# Nanobody design against a bacterial nucleotidyltransferase domain-containing protein

The target is a nucleotidyltransferase domain-containing protein from bacteria.

Target sequence: MAFQLEKITALAELYGTTRLYLFGSALDNPDEARDIDLACDGISGWKLYELAARLENELNIPFDVVPLSPPNKFTRLIEQRGRRLL

Starting nanobody (VHH), numbered sequentially along the chain: QVQLQESGGGLVQAGGSLRLSCAASGRTFRIRTMGWFRQAPGKEREFVATVFVKVDIPVYADFVKGRFTLSRDNAKNMVYLQMNSLKPEDTAVYYCGARVRQRRDGNIKSYLYWGQGTQVTVSS

Here is the predicted structure of the unmutated complex.
């Protein structure tokens, strides 16, 4: 898991991400997670789709990447309960 | 392969409403995210709204401010953008986009697909 998180973070930084959170099932059950949910800031919606695609292609694991901006109840919950990676 | 087709654009007076539709066809069970972007002449393409198929949670750009509502019909593989209280600043080509996951030779590959766009023009 630790090597995967470093690679995820490095790729997200390459795309211009300023904040990055891990949330969802990979946070709760990291060894059994079938997919990885991330939330990020600093990149536009187009680049958000490109980052998700790049992560899946590089790591061969399903990813979903959601924006943290603009803030709402869902993003605030991620900021409160998620694991910050960047 | 997935194909996306937008419809519902047109000319409308300020304060009016339009409903955009995006029909997905092909291997649609592989779609993970669908959403709307827009591009005005001479400007960068900007995010409008998206929905994650797995969790059905819509996310909107800040400029929407409650004026637009994204919805989907999974049985028909349709995503809609209901646009109310339209302003001249909303004039743009609106694009439907999708992220599609594909399994190939035991590997997971992800691709981005775009429609050709539908013009929305809001007159004062």
């Amino acid at each position: 898991m630790a090597f995967q998180l470093e690679k995820i973070t490095a790729l997200a930084e390459l795309y211009g991400t300023t904040r990055l959170y891990l949330f969802g099932s990979a946070l709760d059950n990291p060894d059994e997670a079938r997919d990885i949910d991330l939330a990020c800031d600093g990149i536009s919606g187009w680049k958000l789709y490109e980052l998700a695609a790049r992560l899946e292609n590089e790591l061969n694991i399903p990813f979903d990447v959601v924006p943290l901006s603009p803030p709402n109840k869902f993003t605030r919950l991620i900021e409160q309960r998620g694991r910050r990676l960047l | 392969q997935v194909q996306l087709q937008e419809s519902g654009g047109g000319l409308v007076q300020a304060g009016g409403s339009l409903r955009l539709s995006c029909a997905a066809s092909g291997r649609t069970f592989r779609i993970r995210t669908m959403g709307w972007f827009r591009q005005a002449p001479g400007k960068e393409r900007e995010f409008v709204a998206t929905v994650f198929v797995k969790v059905d949670i819509p996310v909107y750009a800040d400029f929407v401010k409650g004026r637009f509502t994204l919805s989907r019909d999974n049985a028909k593989n349709m995503v809609y953008l209901q646009m109310n209280s339209l302003k001249p600043e909303d004039t743009a080509v609106y694009y439907c986009g999708a992220r599609v996951r594909q399994r190939r030779d035991g590997n997971i590959k992800s691709y981005l697909y775009w429609g050709q766009g539908t013009q929305v023009t809001v007159s004062s």

All structures and binding outcomes described here are computed predictions, not measurements.

## The binder's CDR loops

Round 1 applies V59M in CDR2 with R101K and L112V in CDR3. The starting design has no reliable placement on the target, so its residues have no assignable contacts. Think of this set as a predicted downgrade to binding. The variant cannot be placed reliably either, leaving the loss unexplained, and it is dropped.

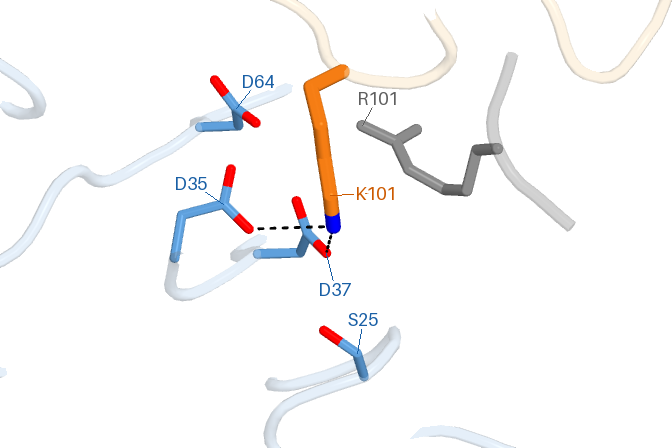
R101K near target Ser25, Asp35, Asp37 and Asp64, with the old binder laid onto the new pose, the old side chain gray, the new one orange and target residues blue. Here and below, any dashes link polar atoms that lie close in one sampled model; the description keeps to bonds found in a majority of the models.

Round 2 combines F52V in CDR2 with R101N and I108S in CDR3. When these replacements are applied, contact with the target is expected to weaken. Each shortens a side chain, but the pose remains uncertain and none can be blamed individually.

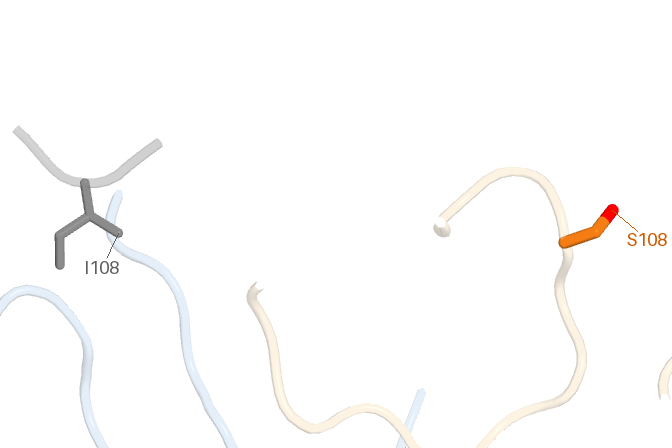
I108S, with the old binder laid onto the new pose and no target residue close enough to draw.

Round 3 makes the conservative CDR3 replacement R99K. The variant behaves as a compromised binder in the prediction, again without a dependable pose. Because lysine keeps the positive charge, arginine's reach or hydrogen-bonding geometry may matter here.

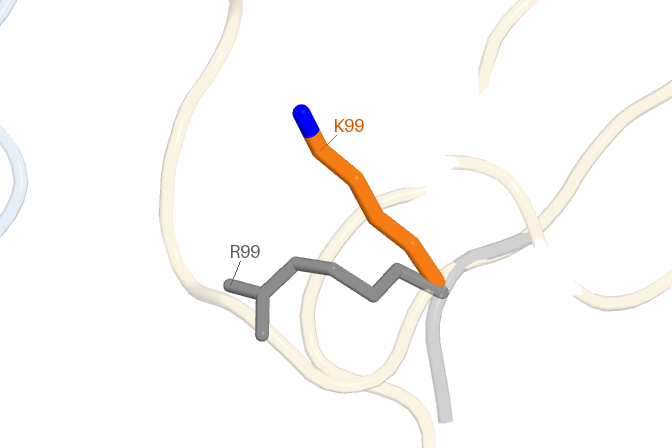
R99K, with the old binder superposed on the new pose and no target residue within drawing range.

Round 4 tries T33V in CDR1, exchanging a hydroxyl for a methyl group. This amounts to a predicted downgrade to binding. The side chains are similar in size, which suggests a role for the hydroxyl, although no trustworthy contacts are available to confirm it.

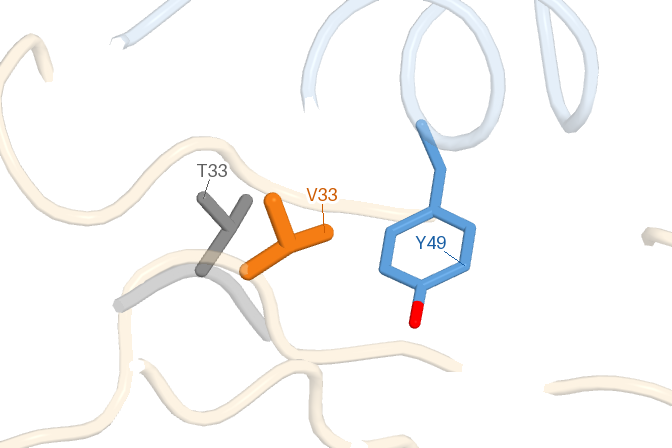
T33V beside target Tyr49.

Round 5 removes a positive charge from CDR3 through K109S. With this replacement, modelled binding stays about the same. The placement is still unresolved, and the starting sequence remains the best design so far.

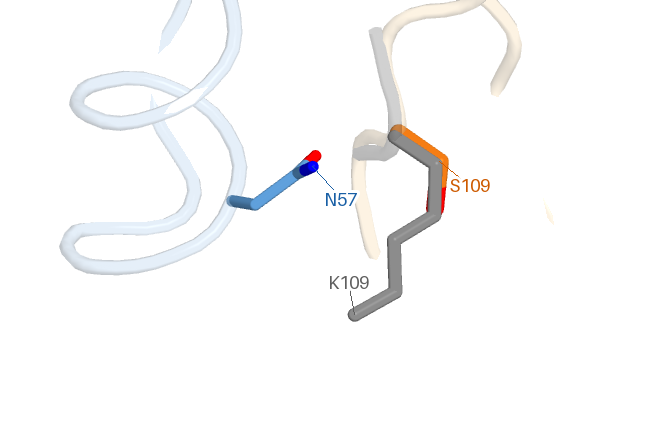
K109S beside target Asn57.

Round 6 puts basic side chains into CDR2 with T50R and F52K, and adds S110N in CDR3. The variant is predicted to be a poorer binder. No reliable pose emerges to show which replacement is responsible.

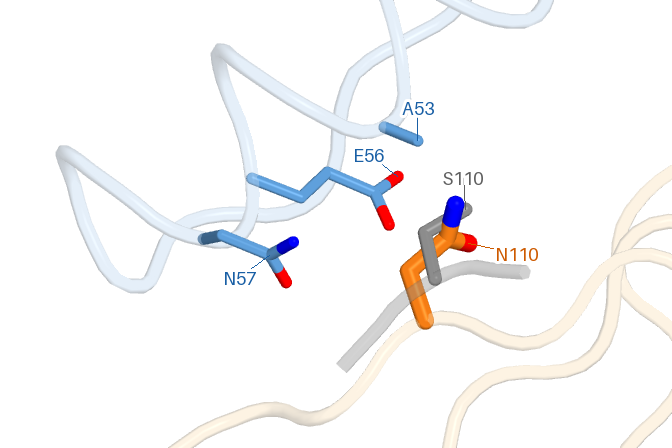
S110N near target Ala53, Glu56 and Asn57.

Round 7 alters CDR3 with R103Y, K109E and L112I. Think of the combination as roughly neutral for predicted binding. Contacts can now be assigned: binder Ile112 rests against Tyr49 and Glu50 on a target helix, while Tyr103 and Glu109 only graze target Pro62 and Asn57, respectively. These contacts bring no clear benefit, and the replacements are not kept.

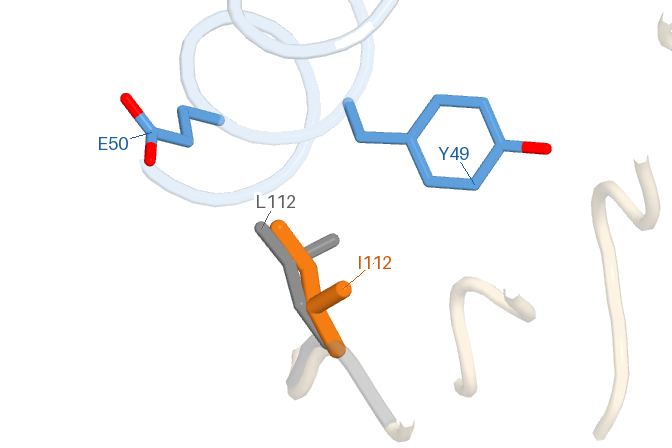
L112I beside target Tyr49 and Glu50.

Round 8 introduces a bulky aromatic side chain into CDR3 with R101W. When it is applied, binding is expected to weaken, and the pose is uncertain. Rounds 1 and 2 also lose binder Arg101 and fare worse, but this round isolates the position, suggesting that arginine supplies something tryptophan cannot.

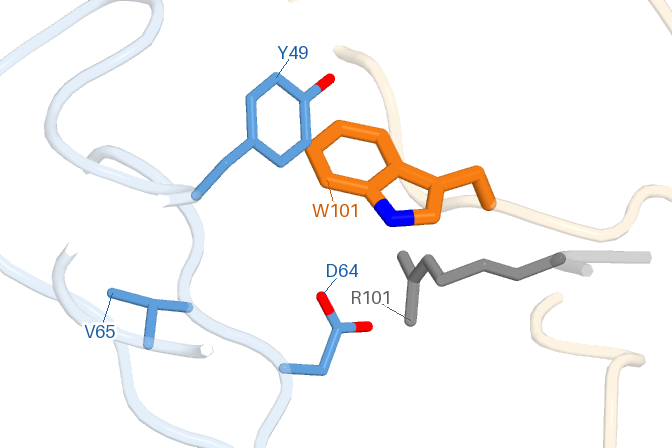
R101W near target Tyr49, Asp64 and Val65, with the old binder laid onto the new pose.

Round 9, still working from the starting design, combines V55F in CDR2 with R99Y and Y111G in CDR3. The variant behaves as an improved binder in the prediction and becomes the best design so far.

The nanobody now has a defined pose. Its Phe55 lies against target Phe23, Asp37, Asp64, Val66 and Phe74, a partly hydrophobic patch that an aromatic ring plausibly fills better than valine. Binder Tyr99 lies along the target helix at Tyr49, Ala52 and Ala53 and hydrogen-bonds to Glu56. Binder Gly111 makes no consistent contact, so any effect it has is probably through loop shape. The round does not separate these contributions.

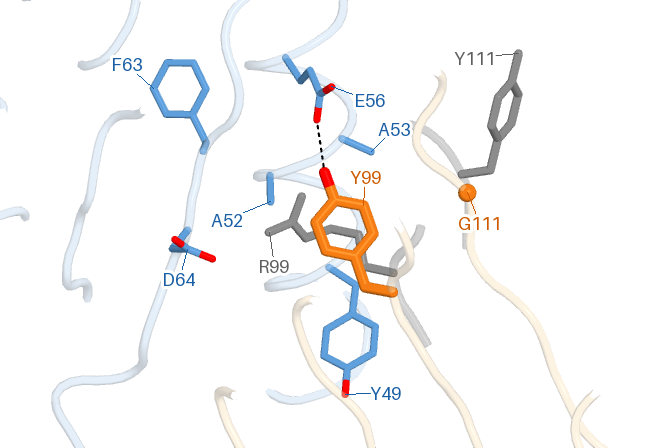
R99Y and Y111G with target Tyr49, Ala52, Ala53, Glu56, Phe63 and Asp64.

## CDR2 at target Phe74

Round 10 applies I57R to a CDR2 isoleucine that leans on target Phe74. With this replacement, contact with the target is predicted to strengthen, and it is carried forward. Binder Arg57 still lies against that ring, and binder Leu112 gains contact with target Ala53. A cation–π interaction or a small shift in pose could contribute, but the contacts do not settle the cause.

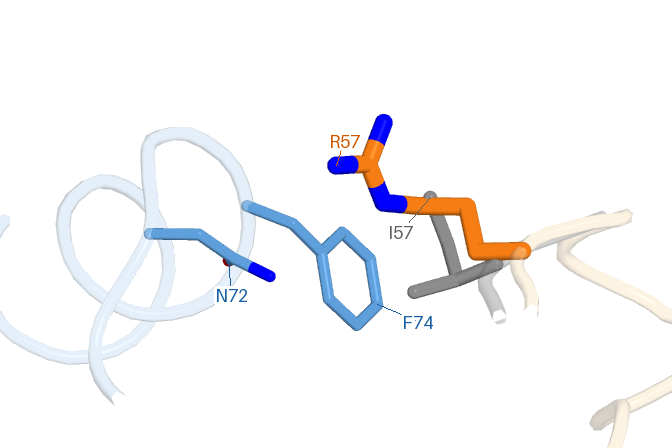
I57R beside target Asn72 and Phe74.

## CDR3 along the target helix

Round 11 combines Y99L, R101I and S110T. Beforehand, binder Tyr99 covers target Tyr49, Ala52 and Ala53 and hydrogen-bonds to Glu56 and the Ala52 backbone. Binder Arg101 rests on target Pro62, and binder Ser110 hydrogen-bonds to target Glu56. The variant is modelled as a compromised binder and is dropped.

Leu99 reaches only target Ala53, whereas Ile101 retains target Pro62. Thr110 keeps the bond to target Glu56, packs against Ala53 and Glu56, and forms a backbone hydrogen bond with Asn57. Elsewhere, binder Arg32 trades its salt bridge with target Asp35 for one with Glu56 and touches Pro62, while binder Lys54 meets target Asp64. The loss of packing and polar bonds at position 99 is a plausible cause, though it is not isolated.

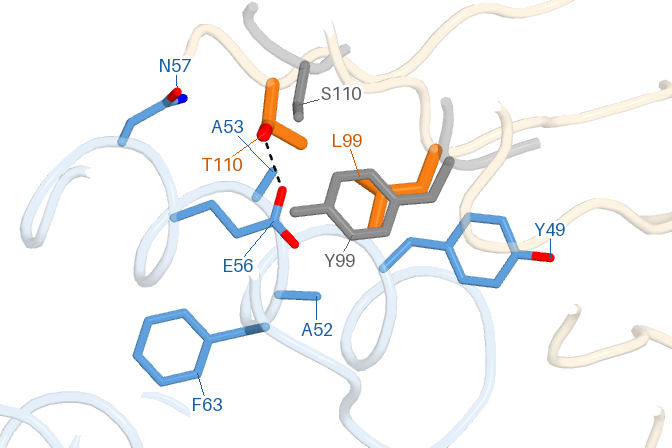
Y99L and S110T with target Tyr49, Ala52, Ala53, Glu56, Asn57 and Phe63.

Round 12 applies S110R alone, replacing the serine that hydrogen-bonds to target Glu56. Think of it as a downgrade to predicted binding. The variant loses its reliable pose and is not kept. Although arginine complements glutamate in charge, this position probably sits too close to the helix for so long a side chain.

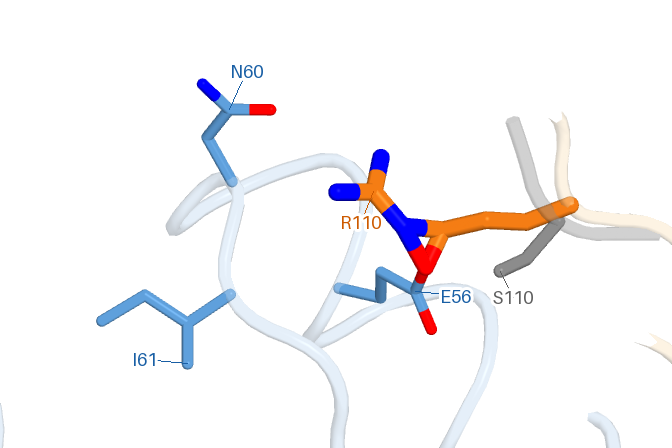
S110R near target Glu56, Asn60 and Ile61.

## The target's aspartates and neighboring hydrophobic patch

Round 13 makes R32P in CDR1, where the arginine forms salt bridges with target Asp35 and Asp64 and hydrogen-bonds to the Phe63 backbone. When it is applied, contact with the target is expected to weaken, and the replacement is discarded. Pro32 merely brushes target Asp64. Binder Lys54 gains a salt bridge to that aspartate, and binder Tyr99 and Arg101 settle against target Glu56, while binder Leu112 leaves target Ala53. These adjustments apparently cannot offset proline's lack of charge and hydrogen-bond donors.

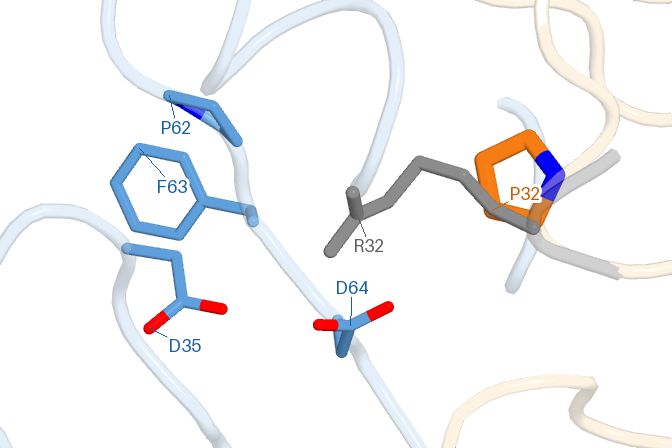
R32P with target Asp35, Pro62, Phe63 and Asp64.

Round 14 combines F55S in CDR2 with G97S and A98P in CDR3. Binder Phe55 occupies the patch formed by target Phe23, Asp37, Asp64, Val66 and Phe74, while Gly97 and Ala98 hardly reach target Trp46 and Tyr49. The variant is predicted to be a severely compromised binder and is dropped. It can no longer be placed with confidence. Serine probably leaves the patch uncovered, but the other replacements could also distort the base of CDR3.

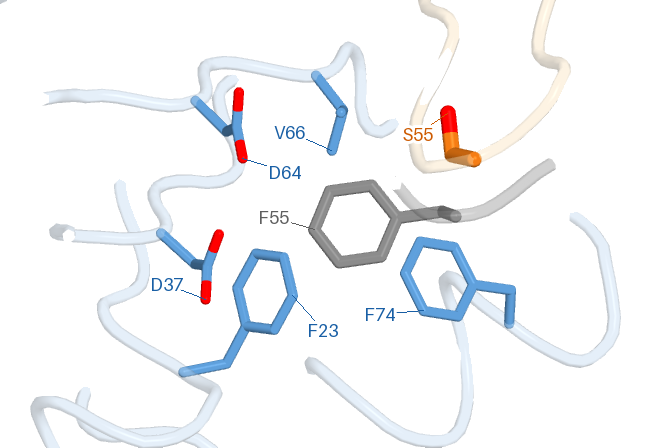
F55S with target Phe23, Asp37, Asp64, Val66 and Phe74.

## CDR3 between target helix and strand

Round 15 applies Y99R, restoring the starting residue. The tyrosine lies on target Tyr49, Ala52 and Ala53, with hydrogen bonds to Glu56 and the Ala52 backbone. Think of Y99R as a large predicted upgrade to binding, and the variant becomes the best design so far.

Arg99 preserves the helix packing, forms salt bridges with target Glu56 and Asp64, and hydrogen-bonds to the Phe63 backbone. Binder Arg101 also gains a bond to that backbone, and binder Lys54 settles against target Asp37 and Asp64. In exchange, binder Arg32 loses its bridge to target Asp35, and binder Phe55 no longer packs against target Asp64.

Arginine seems to fit because its aliphatic stem covers the helix while its broad guanidinium group links acidic residues on helix and strand. Leucine and tyrosine lack the charge, and lysine lacks the same reach and geometry. In hindsight, the gain in round 9 probably comes from V55F, Y111G or both, despite R99Y.

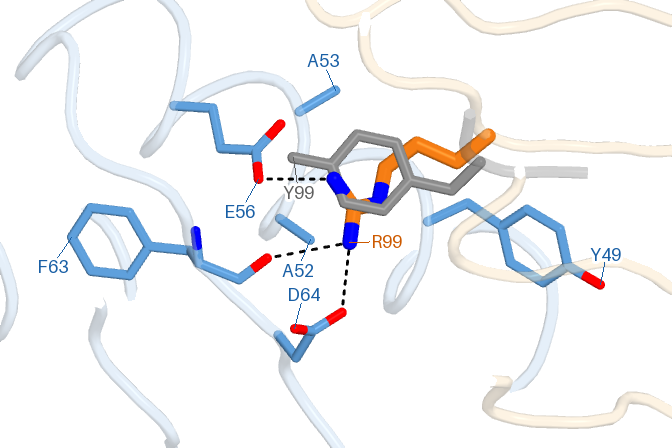
Y99R with target Tyr49, Ala52, Ala53, Glu56, Phe63 and Asp64.

Round 16 makes R103F at a CDR3 position that only skims target Pro62. When it is applied, predicted binding persists essentially unchanged, and the arginine is retained. Phe103 finds no stable partner, although binder Arg57 gains a hydrogen bond to the target Pro70 backbone. Position 103 appears peripheral, consistent with round 7.

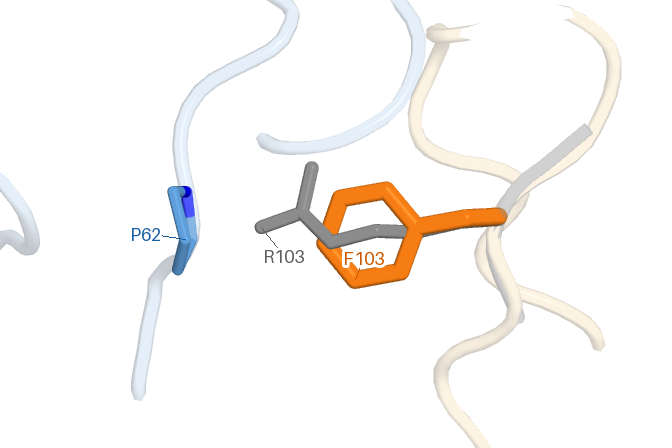
R103F near target Pro62.

## CDR2 at target Tyr49

Round 17 applies T50F to a threonine that both packs against target Tyr49 and hydrogen-bonds to it. The variant behaves as a much poorer binder in the prediction and is not kept. Phe50 touches target Leu48 and Tyr49 but cannot make the hydrogen bond. Binder Gly35 also loses its backbone bond to target Tyr49, binder Arg32 its bridge to target Asp64, and binder Lys54 its packing against target Asp37. New contacts from binder Phe55 to target Asp64 and from binder Gly106 to target Asn60 do not compensate. The ring probably crowds a snug polar site and shifts the surrounding interface.

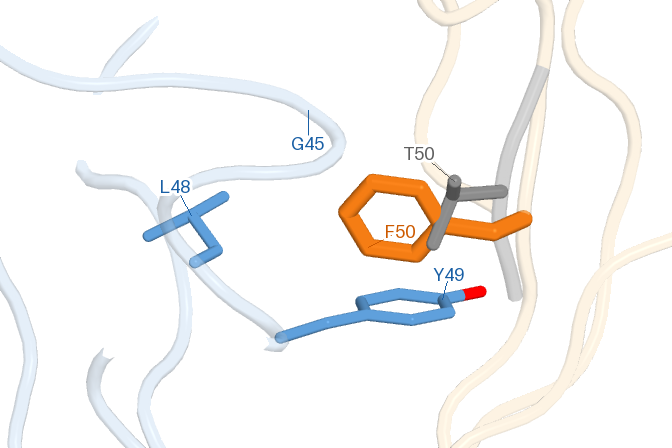
T50F with target Gly45, Leu48 and Tyr49.

## The whole interface

The best design overall comes from round 15 and differs from the start by V55F, I57R and Y111G. It is predicted to bind far better than the starting nanobody, with a confidently modelled interface.

Final sequence: QVQLQESGGGLVQAGGSLRLSCAASGRTFRIRTMGWFRQAPGKEREFVATVFVKFDRPVYADFVKGRFTLSRDNAKNMVYLQMNSLKPEDTAVYYCGARVRQRRDGNIKSGLYWGQGTQVTVSS

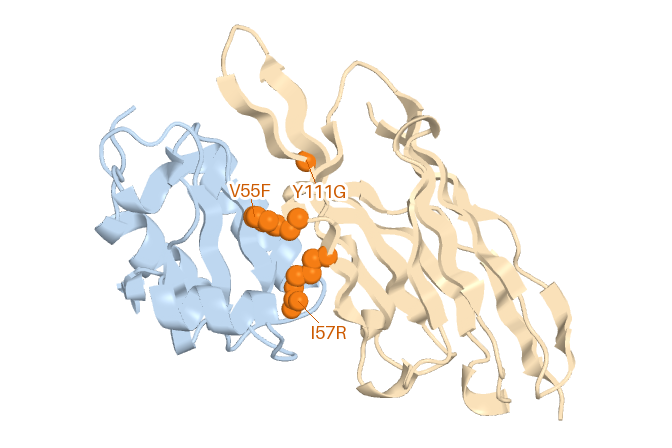
The whole final complex, with the target pale blue, the binder pale orange and the side chains that differ from the start as orange spheres.

The predictions favor basic side chains placed to reach the target's acidic residues. Binder Arg99 has the strongest support, bridging target Glu56 and Asp64. Around it, binder Arg32 pairs with target Asp64, Arg101 with target Glu56, and Lys54 with target Asp35 and Asp37. At the neighboring hydrophobic patch, the favored design has arginine at binder position 57 and phenylalanine at 55, though the latter is never changed alone.

Along the target helix, the predictions favor small hydroxyl-bearing residues: binder Thr33 and Thr50 beside target Tyr49, and binder Ser110 beside target Glu56. Hydrophobic packing completes the modelled interface, with binder Phe37, Phe47, Leu112 and Trp114 around the start of that helix, Phe52 and Val59 at target Pro67, and Ile108 against the target loop from Asn60 to Pro62. None of these hydrophobic residues is tested individually.

Binder position 103 appears tolerant of change. The predictions disfavor bulky side chains at positions 50 and 110, loss of arginine at 32, 99 or 101, and shrinking position 55 while altering the base of CDR3. Positive charge appears to help only where the side chain has room to reach its partner.